# Editing a minibinder against a Phocaeicola DUF3791 domain-containing protein

The binder covers a largely helical surface near the N-terminus of the target sequence, where aromatic and aliphatic side chains lie among charged ones. The target is a DUF3791 domain-containing protein from Phocaeicola, and the binder is a helical minibinder of 78 residues.

Target sequence: MKEQVLWRKISRIVMLLAERLEISPERALGIFYGTRTCEMLHDSRYGLHLMGDLYILNDILQELQERQS

Starting binder: SIAALALGIVAVLILIMERAGFSYKEIVEKLKEIIEDADEEIKEAEKSGKKRAARWFKAEKKAAEKYLKEYEEKDANQ

In silico complex, binder last:
């Protein structure tokens, strides 16, 4: 998978995350890099990169919600 | 707004490139590629009657052009 395609996808998802959490894009990027969703997204064996942006966003939000419990 | 969203998306992409160790010159090259790709997507979207897609790619192109100007200055001043 071309890095540019994945990075542009990540950029869209991070902006959606920043908007949803009402935080800066820079802080949202930092949060994203710390998630397991990010780790899975970079490993093509999971196939997560083939899912839509909103699917991945919801996966991130679920992971963040689970951490507060 | 579509313009604010496009600016943010390109800004995040630049942050990703900076974390990957891209120089200012490499970021300039990537921004030029984004602009060229956007021109092709705009042409295809207009040919196909996809007005919302055309508006999006135009916003992306404008955002990339703004950052291109900024990063060309950074490259020249280092």
């Amino acid at each position: 998978m071309k890095e540019q395609v994945l990075w542009r996808k990540i950029s869209r998802i991070v902006m959606l995350l920043a908007e949803r959490l009402e935080i800066s894009p820079e802080r949202a990027l930092g949060i994203f890099y710390g998630t397991r969703t990010c780790e899975m997204l970079h490993d093509s064996r999971y196939g997560l990169h083939l899912m839509g942006d909103l699917y991945i966003l919801n996966d991130i939000l679920q992971e963040l919600q689970e951490r507060q419990s | 707004s579509i313009a604010a969203l496009a600016l943010g998306i390109v800004a995040v992409l630049i942050l990703i490139m900076e974390r990957a160790g891209f120089s200012y010159k490499e970021i300039v090259e990537k921004l030029k590629e984004i602009i060229e790709d956007a021109d092709e997507e705009i042409k295809e979207a207009e040919k196909s009657g996809k007005k919302r897609a055309a508006r999006w790619f135009k916003a992306e192109k404008k955002a990339a052009e703004k950052y291109l100007k900024e990063y060309e200055e950074k490259d020249a001043n280092q």

At the start, binder helix 1 lies along target W7, S11 and M15 and reaches target L29 and Y33. Binder D37 in helix 2 and E60 in helix 3 form salt bridges with target R8. All structures and binding effects described here are computed, not measured.

Each step edits the reference, meaning the best design so far, and is compared with it. Edits are carried forward only when the variant becomes the new reference.

## Step 1: V12F and R19V

Both edits lie in helix 1, where V12 packs against target S11, V14 and M15, and R19 rests on target Y33. Predicted affinity after the edits stands far below that of the reference, and no reliable pose emerges. The larger ring may crowd the interface, or valine may fall short of target Y33; this step cannot separate the two.

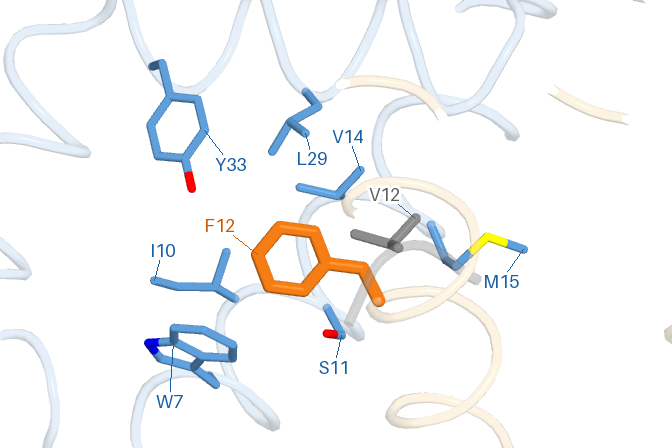
V12F among target W7, S11, V14 and M15, with the old side chain gray, the new one orange and target residues blue. In every panel, a dashed line is a polar contact in that particular model; some don't hold up in repeat predictions, and the text doesn't count them.

## Step 2: E60W

Tryptophan replaces the helix 3 glutamate that pairs with target R8. The edit likely disfavors complex formation by a wide margin. The binder can no longer be placed with confidence, perhaps because a bulky, neutral ring cannot supply the salt bridge used in this binding arrangement.

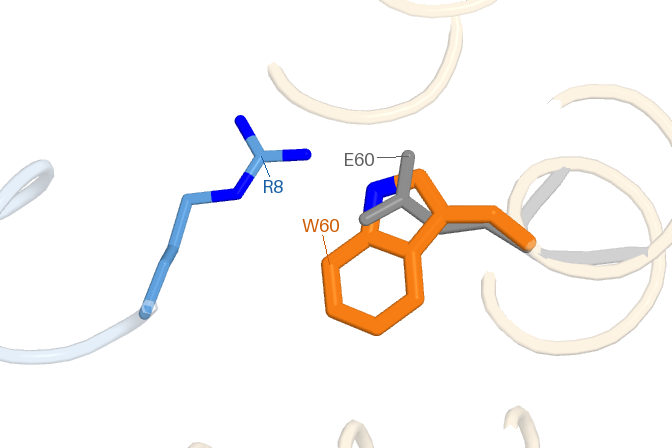
E60W beside target R8, with the variant laid onto the reference pose.

## Step 3: F22E

F22, in the loop after helix 1, lies against target W7 and becomes glutamate. Against the target, the variant is predicted to perform worse than the reference. E22 makes no lasting target contact, binder I34 now meets target W7, and the helix 1 contacts shift. The indole probably prefers a nonpolar partner at this loop position.

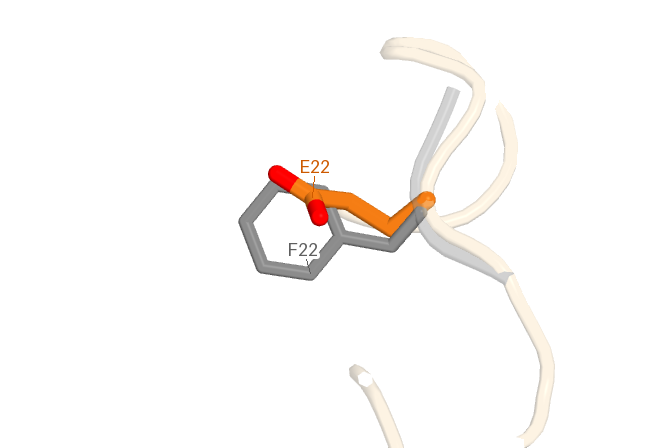
F22E, with the old binder laid onto the new pose and no target residue near enough to draw.

## Step 4: L5F and E60Q

L5, which touches target M15 from helix 1, becomes aromatic, while E60 loses the charge it offers target R8. The variant is predicted to be a much weaker binder than the reference and has no dependable pose. Glutamine cannot form a salt bridge, which may matter, but neither edit is tested alone.

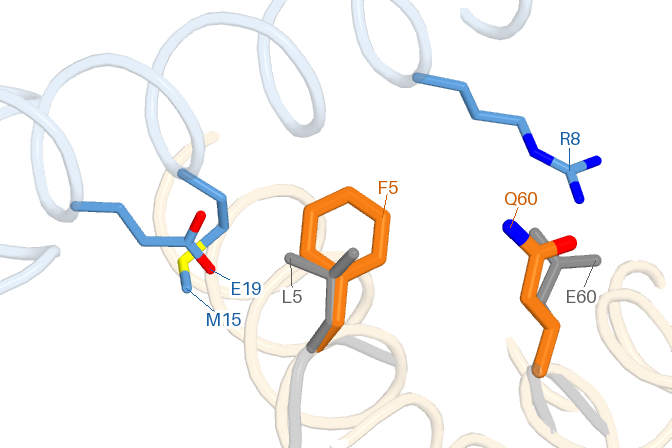
L5F and E60Q near target R8, M15 and E19, with the variant laid onto the reference pose.

## Step 5: I16F

Phenylalanine replaces I16, which sits in helix 1 among target W7, I10 and L29. Computed affinity falls far below that of the reference. F16 leaves those partners for target Y33, and binder L13 loses its backbone hydrogen bond to target S11, which binder I9 takes up. The ring appears too large for the space isoleucine fills.

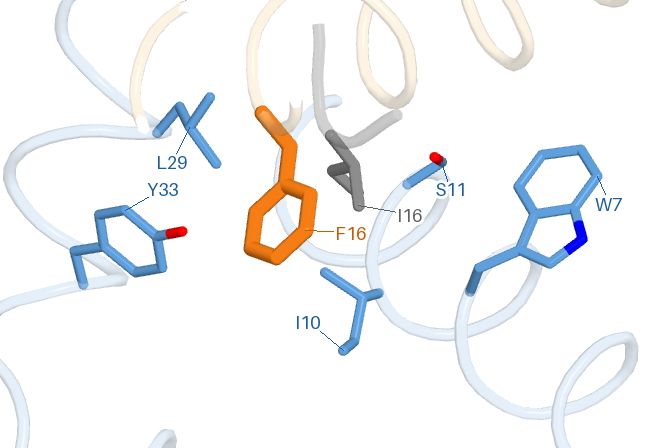
I16F among target W7, I10, L29 and Y33.

## Step 6: G8L

G8 in helix 1 only grazes target M15, and this edit gives it a leucine side chain. Complex formation is likely to be strongly disfavored. No credible pose remains, suggesting that there is too little room here for a large side chain.

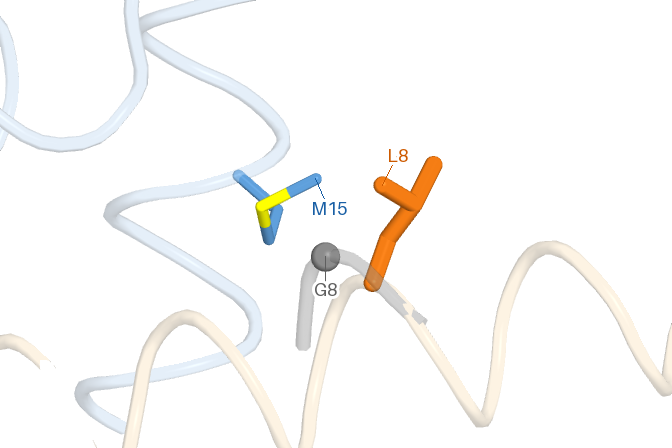
G8L next to target M15.

## Step 7: I16A

Alanine trims away most of the side chain that contacts target W7, I10 and L29. The variant is expected to perform about on par with the reference and is not kept. A16 retains only target L29, while binder I9 reaches target W7 and binder K30 pairs with target E3. These gains may offset the lost packing.

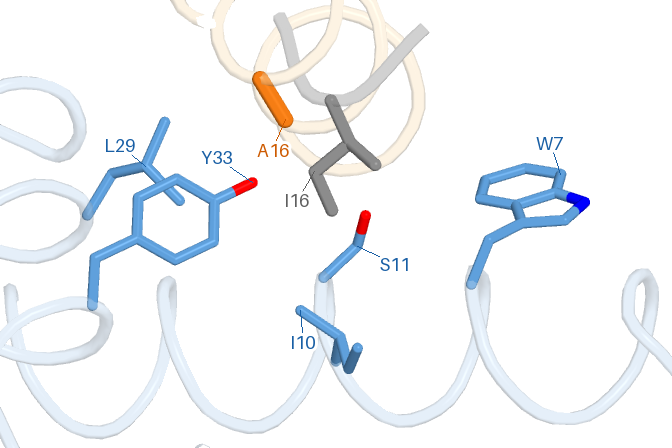
I16A amid target W7, I10, L29 and Y33.

## Step 8: G8I

Isoleucine replaces the glycine that lightly brushes target M15. The variant is modelled as a far weaker binder than the reference, with no well-defined pose. Leucine and isoleucine branch differently yet fare alike, so bulk is the probable cause.

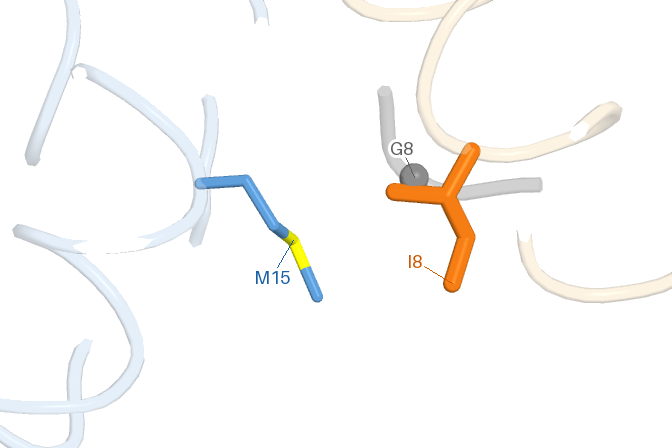
G8I next to target M15.

## Step 9: I9W

I9 in helix 1, which contacts target S11, R12 and M15, becomes tryptophan. Predicted affinity stands far below that of the reference, and the binder's placement becomes uncertain. An indole probably cannot fit where the binder and target helices approach so closely.

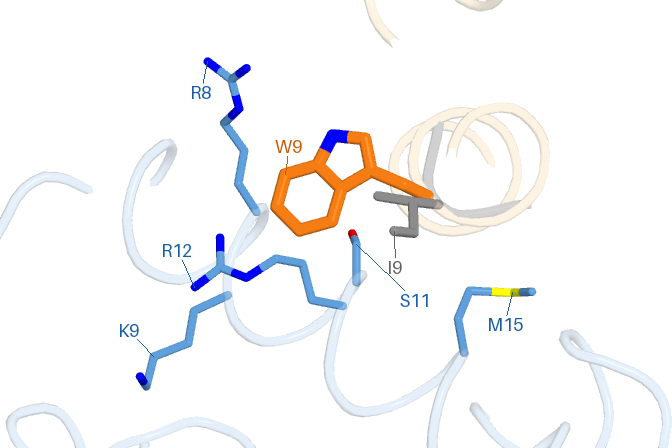
I9W near target R8, S11, R12 and M15, with the variant laid onto the reference pose.

## Step 10: L13P and E60D

Proline replaces L13, which packs against target W7 and R8 and hydrogen-bonds through its backbone to target S11. Aspartate shortens E60, a partner of target R8. Together the edits likely disfavor complex formation severely, leaving no reliable pose. Proline may distort helix 1 and aspartate may lack reach, but their shares are unknown.

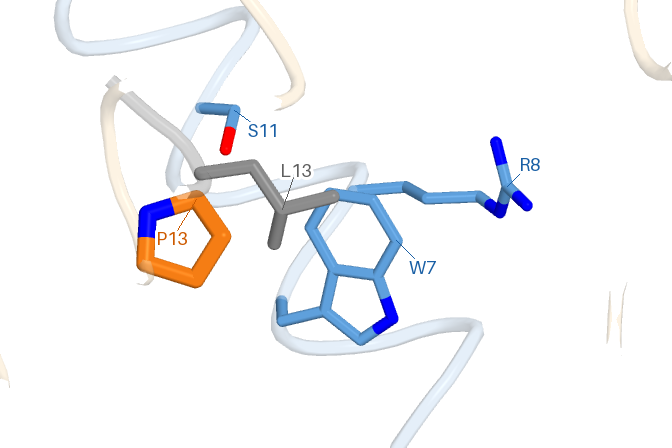
L13P beside target W7, R8 and S11.

## Step 11: D37L and E60K

These edits replace both acidic partners of target R8, one with a nonpolar residue and one with a positive charge. The variant is predicted to perform on par with the reference, which stays in place. Neither new residue holds a steady target contact, and the binder adopts a different pose. The result therefore says little about the salt bridges in the original arrangement.

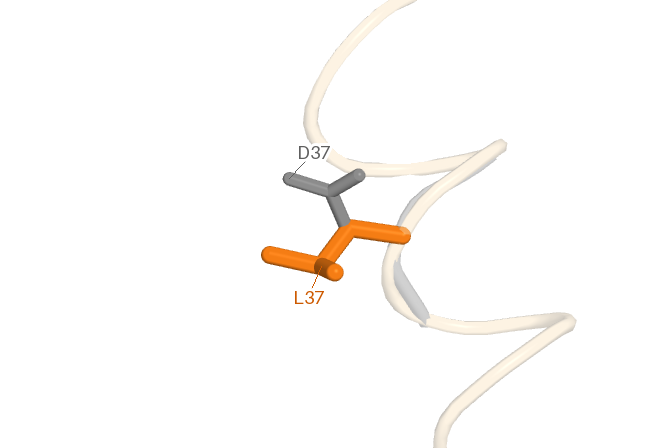
D37L, with the old binder laid onto the new pose and no target residue near enough to draw.

## Step 12: R19V

R19, which rests on target Y33, becomes valine, this time alone. The variant is computed to be a much weaker binder than the reference and cannot be placed confidently. A short, branched residue probably cannot reproduce arginine's long reach to the ring. This edit is enough to account for step 1, leaving the effect of V12F unknown.

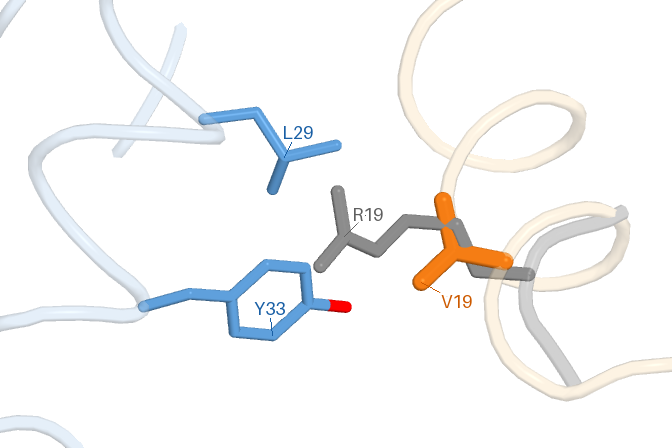
R19V near target L29 and Y33.

## Step 13: L5F and A20E

The edits lie toward opposite ends of helix 1, where L5 touches target M15 and A20 touches target W7. Predicted affinity stands above that of the reference, and the variant becomes the new reference.

F5 spreads across target M15, L16 and E19, while E20 stays against target W7, although binder D37 loses its salt bridge to target R8. The ring's wider coverage is a plausible source of the gain, but A20E may also contribute. Because L5F is tolerated here, E60Q becomes the likelier cause of the loss in step 4.

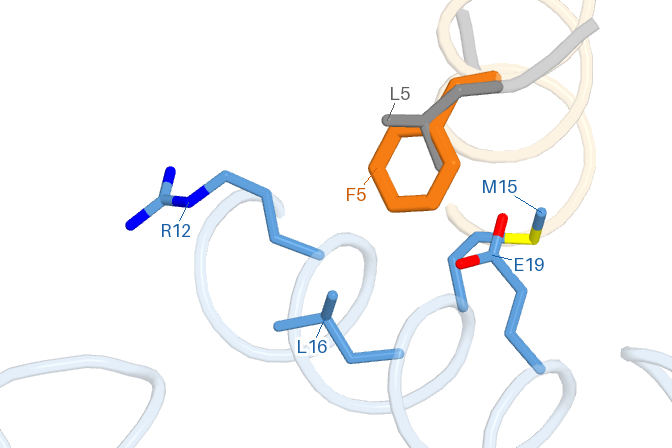
L5F beside target R12, M15, L16 and E19.

## Step 14: F22L

Leucine replaces the loop phenylalanine that lies against target W7. The edit likely favors complex formation and joins the reference. L22 keeps the contact, while binder I9 loses its packing against target S11. Set beside F22E, this suggests that the position needs nonpolar character but no ring. The contacts do not explain leucine's advantage.

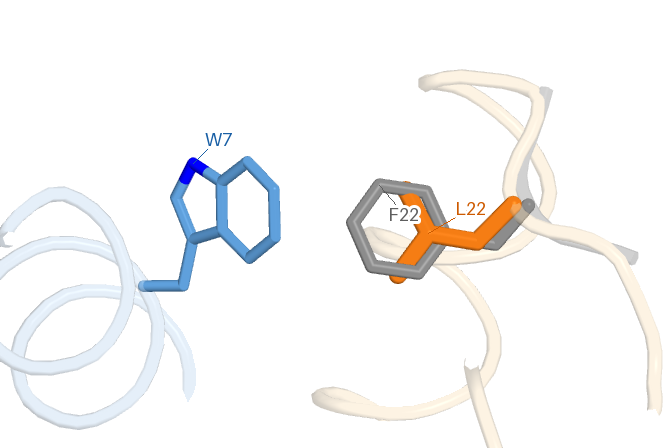
F22L against target W7.

## Step 15: I9T

I9, now in contact with target R12 and M15, becomes the smaller, polar threonine. The variant is predicted to perform better than the reference and replaces it. T9 sits against target S11 and R12. Binder E41 gains a salt bridge with target R8, and binder W56 meets target R12. A smaller residue may suit these polar neighbors and let helices 2 and 3 approach, consistent with the opposite result for tryptophan.

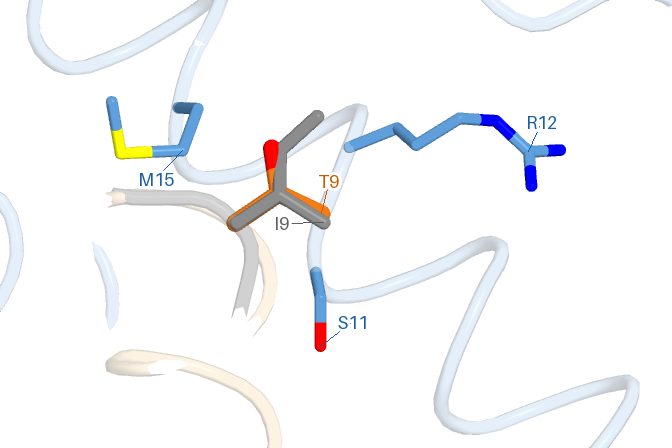
I9T beside target S11, R12 and M15.

## Step 16: I16A

Alanine again replaces I16, which still contacts target W7, I10 and L29 in the updated reference. The variant is predicted to be a weaker binder. A16 touches only target W7, and binder V12 loses target L29. The new contacts of step 7 do not appear, which may explain why the same edit carries a cost in this background.

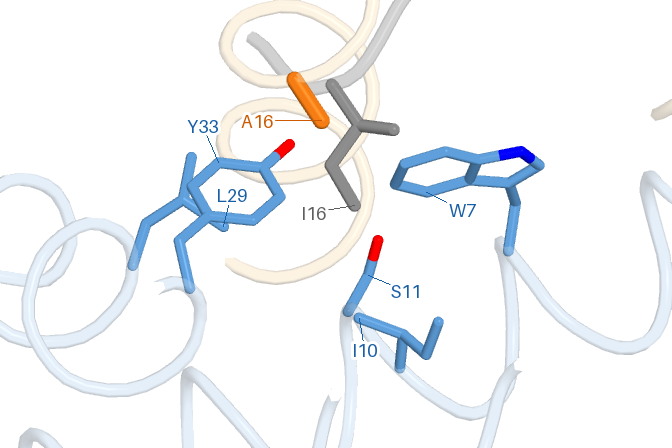
I16A with target W7, I10, S11, L29 and Y33.

## Step 17: R19M and E60Y

Methionine replaces the arginine on target Y33, and tyrosine replaces the glutamate paired with target R8. Modelled affinity lies far below that of the reference. M19 contacts target S11, R12 and M15 instead, implying that the binder has shifted, and Y60 finds no steady partner. Losing either original contact could be responsible.

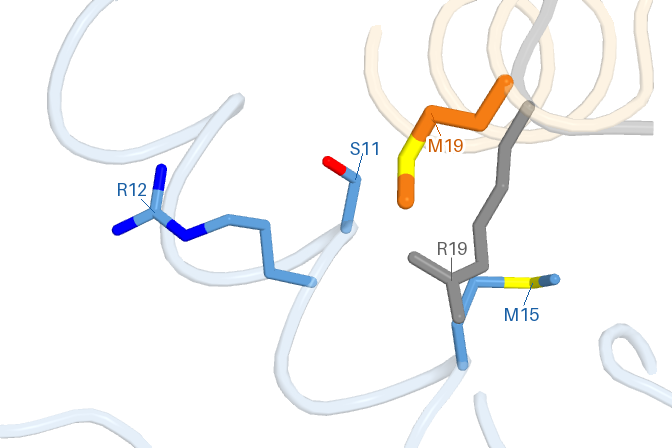
R19M near target S11, R12 and M15, with the old binder laid onto the new pose.

## Step 18: F5L and T9I

These edits restore the starting residues at F5, which covers target M15, L16 and E19, and T9, which meets target S11 and R12. The pair likely disfavors complex formation to a large degree. L5 only skims target M15 and E19. I9 adds target M15, but binder E41 and W56 lose their contacts with target R8 and R12, respectively. The loss seems larger than the gain from I9T, hinting that F5 also matters.

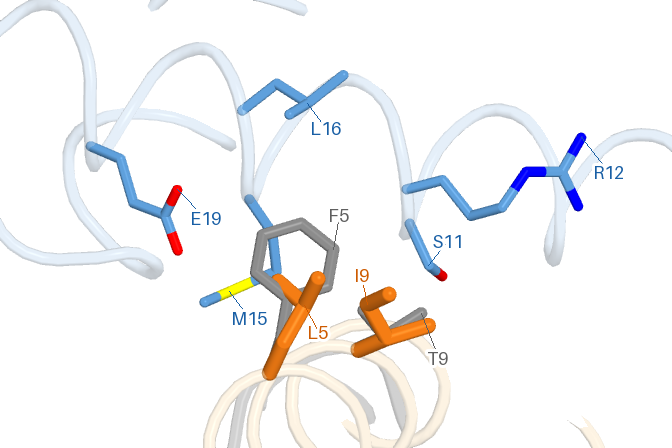
F5L and T9I along target S11, R12, M15, L16 and E19.

## Step 19: G8A

Alanine adds a methyl group where G8 scarcely reaches target M15. The variant is expected to perform on par with the reference and is not carried forward. A8 now packs against target M15, but binder F5 loses target L16 and E19, and binder L13 loses its hydrogen bond to target S11. A methyl group seems to fit, with gains and losses roughly cancelling.

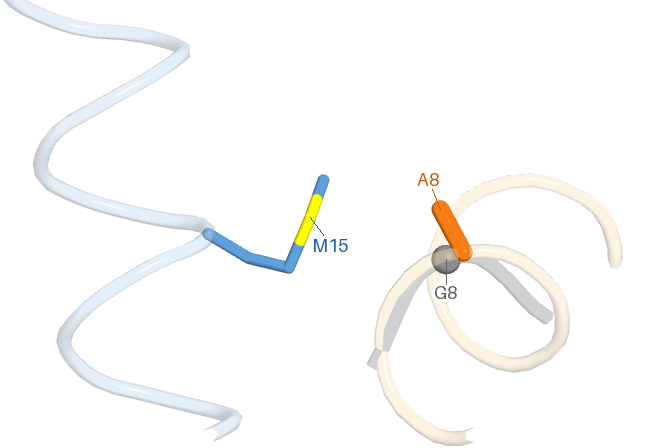
G8A next to target M15.

## The final design

The best design is the reference set in step 15, carrying L5F, I9T, A20E and F22L. It is predicted to bind far better than the start, and its interface is modelled with confidence.

Final binder: SIAAFALGTVAVLILIMEREGLSYKEIVEKLKEIIEDADEEIKEAEKSGKKRAARWFKAEKKAAEKYLKEYEEKDANQ

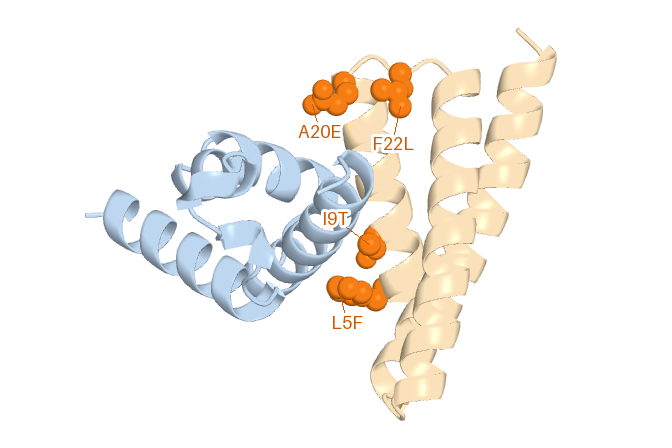
The final complex, with the target pale blue, the binder pale orange and side chains that differ from the start as orange spheres.

## What this target wants from a binder

The predictions favor a mostly nonpolar helix 1 face, with V12, L13, L15, I16 and M17 covering the patch formed by target W7, I10, V14, M15 and L29. At one end they favor phenylalanine at binder position 5, over target M15, L16 and E19. At the other they favor a long arginine at position 19 against target Y33, and a nonpolar residue at position 22, preferably leucine, against target W7. Glutamate is accommodated at position 20, though its own contribution is unknown.

Between those ends, the preferred binder side chains are compact: glycine or alanine at position 8, threonine at 9 and isoleucine at 16. Helices 2 and 3 support this face, with E41 and E60 pairing with target R8, W56 lying on target R12, and E33 and D37 reaching target Q4 and K2.

The predictions argue against large residues at binder position 8, aromatic bulk at 9 or 16, a short branched residue at 19 and a negative charge at 22. They also favor keeping L13, although proline there is tested only in a pair, and keeping E60, whose replacement comes with either a large predicted loss or a different pose.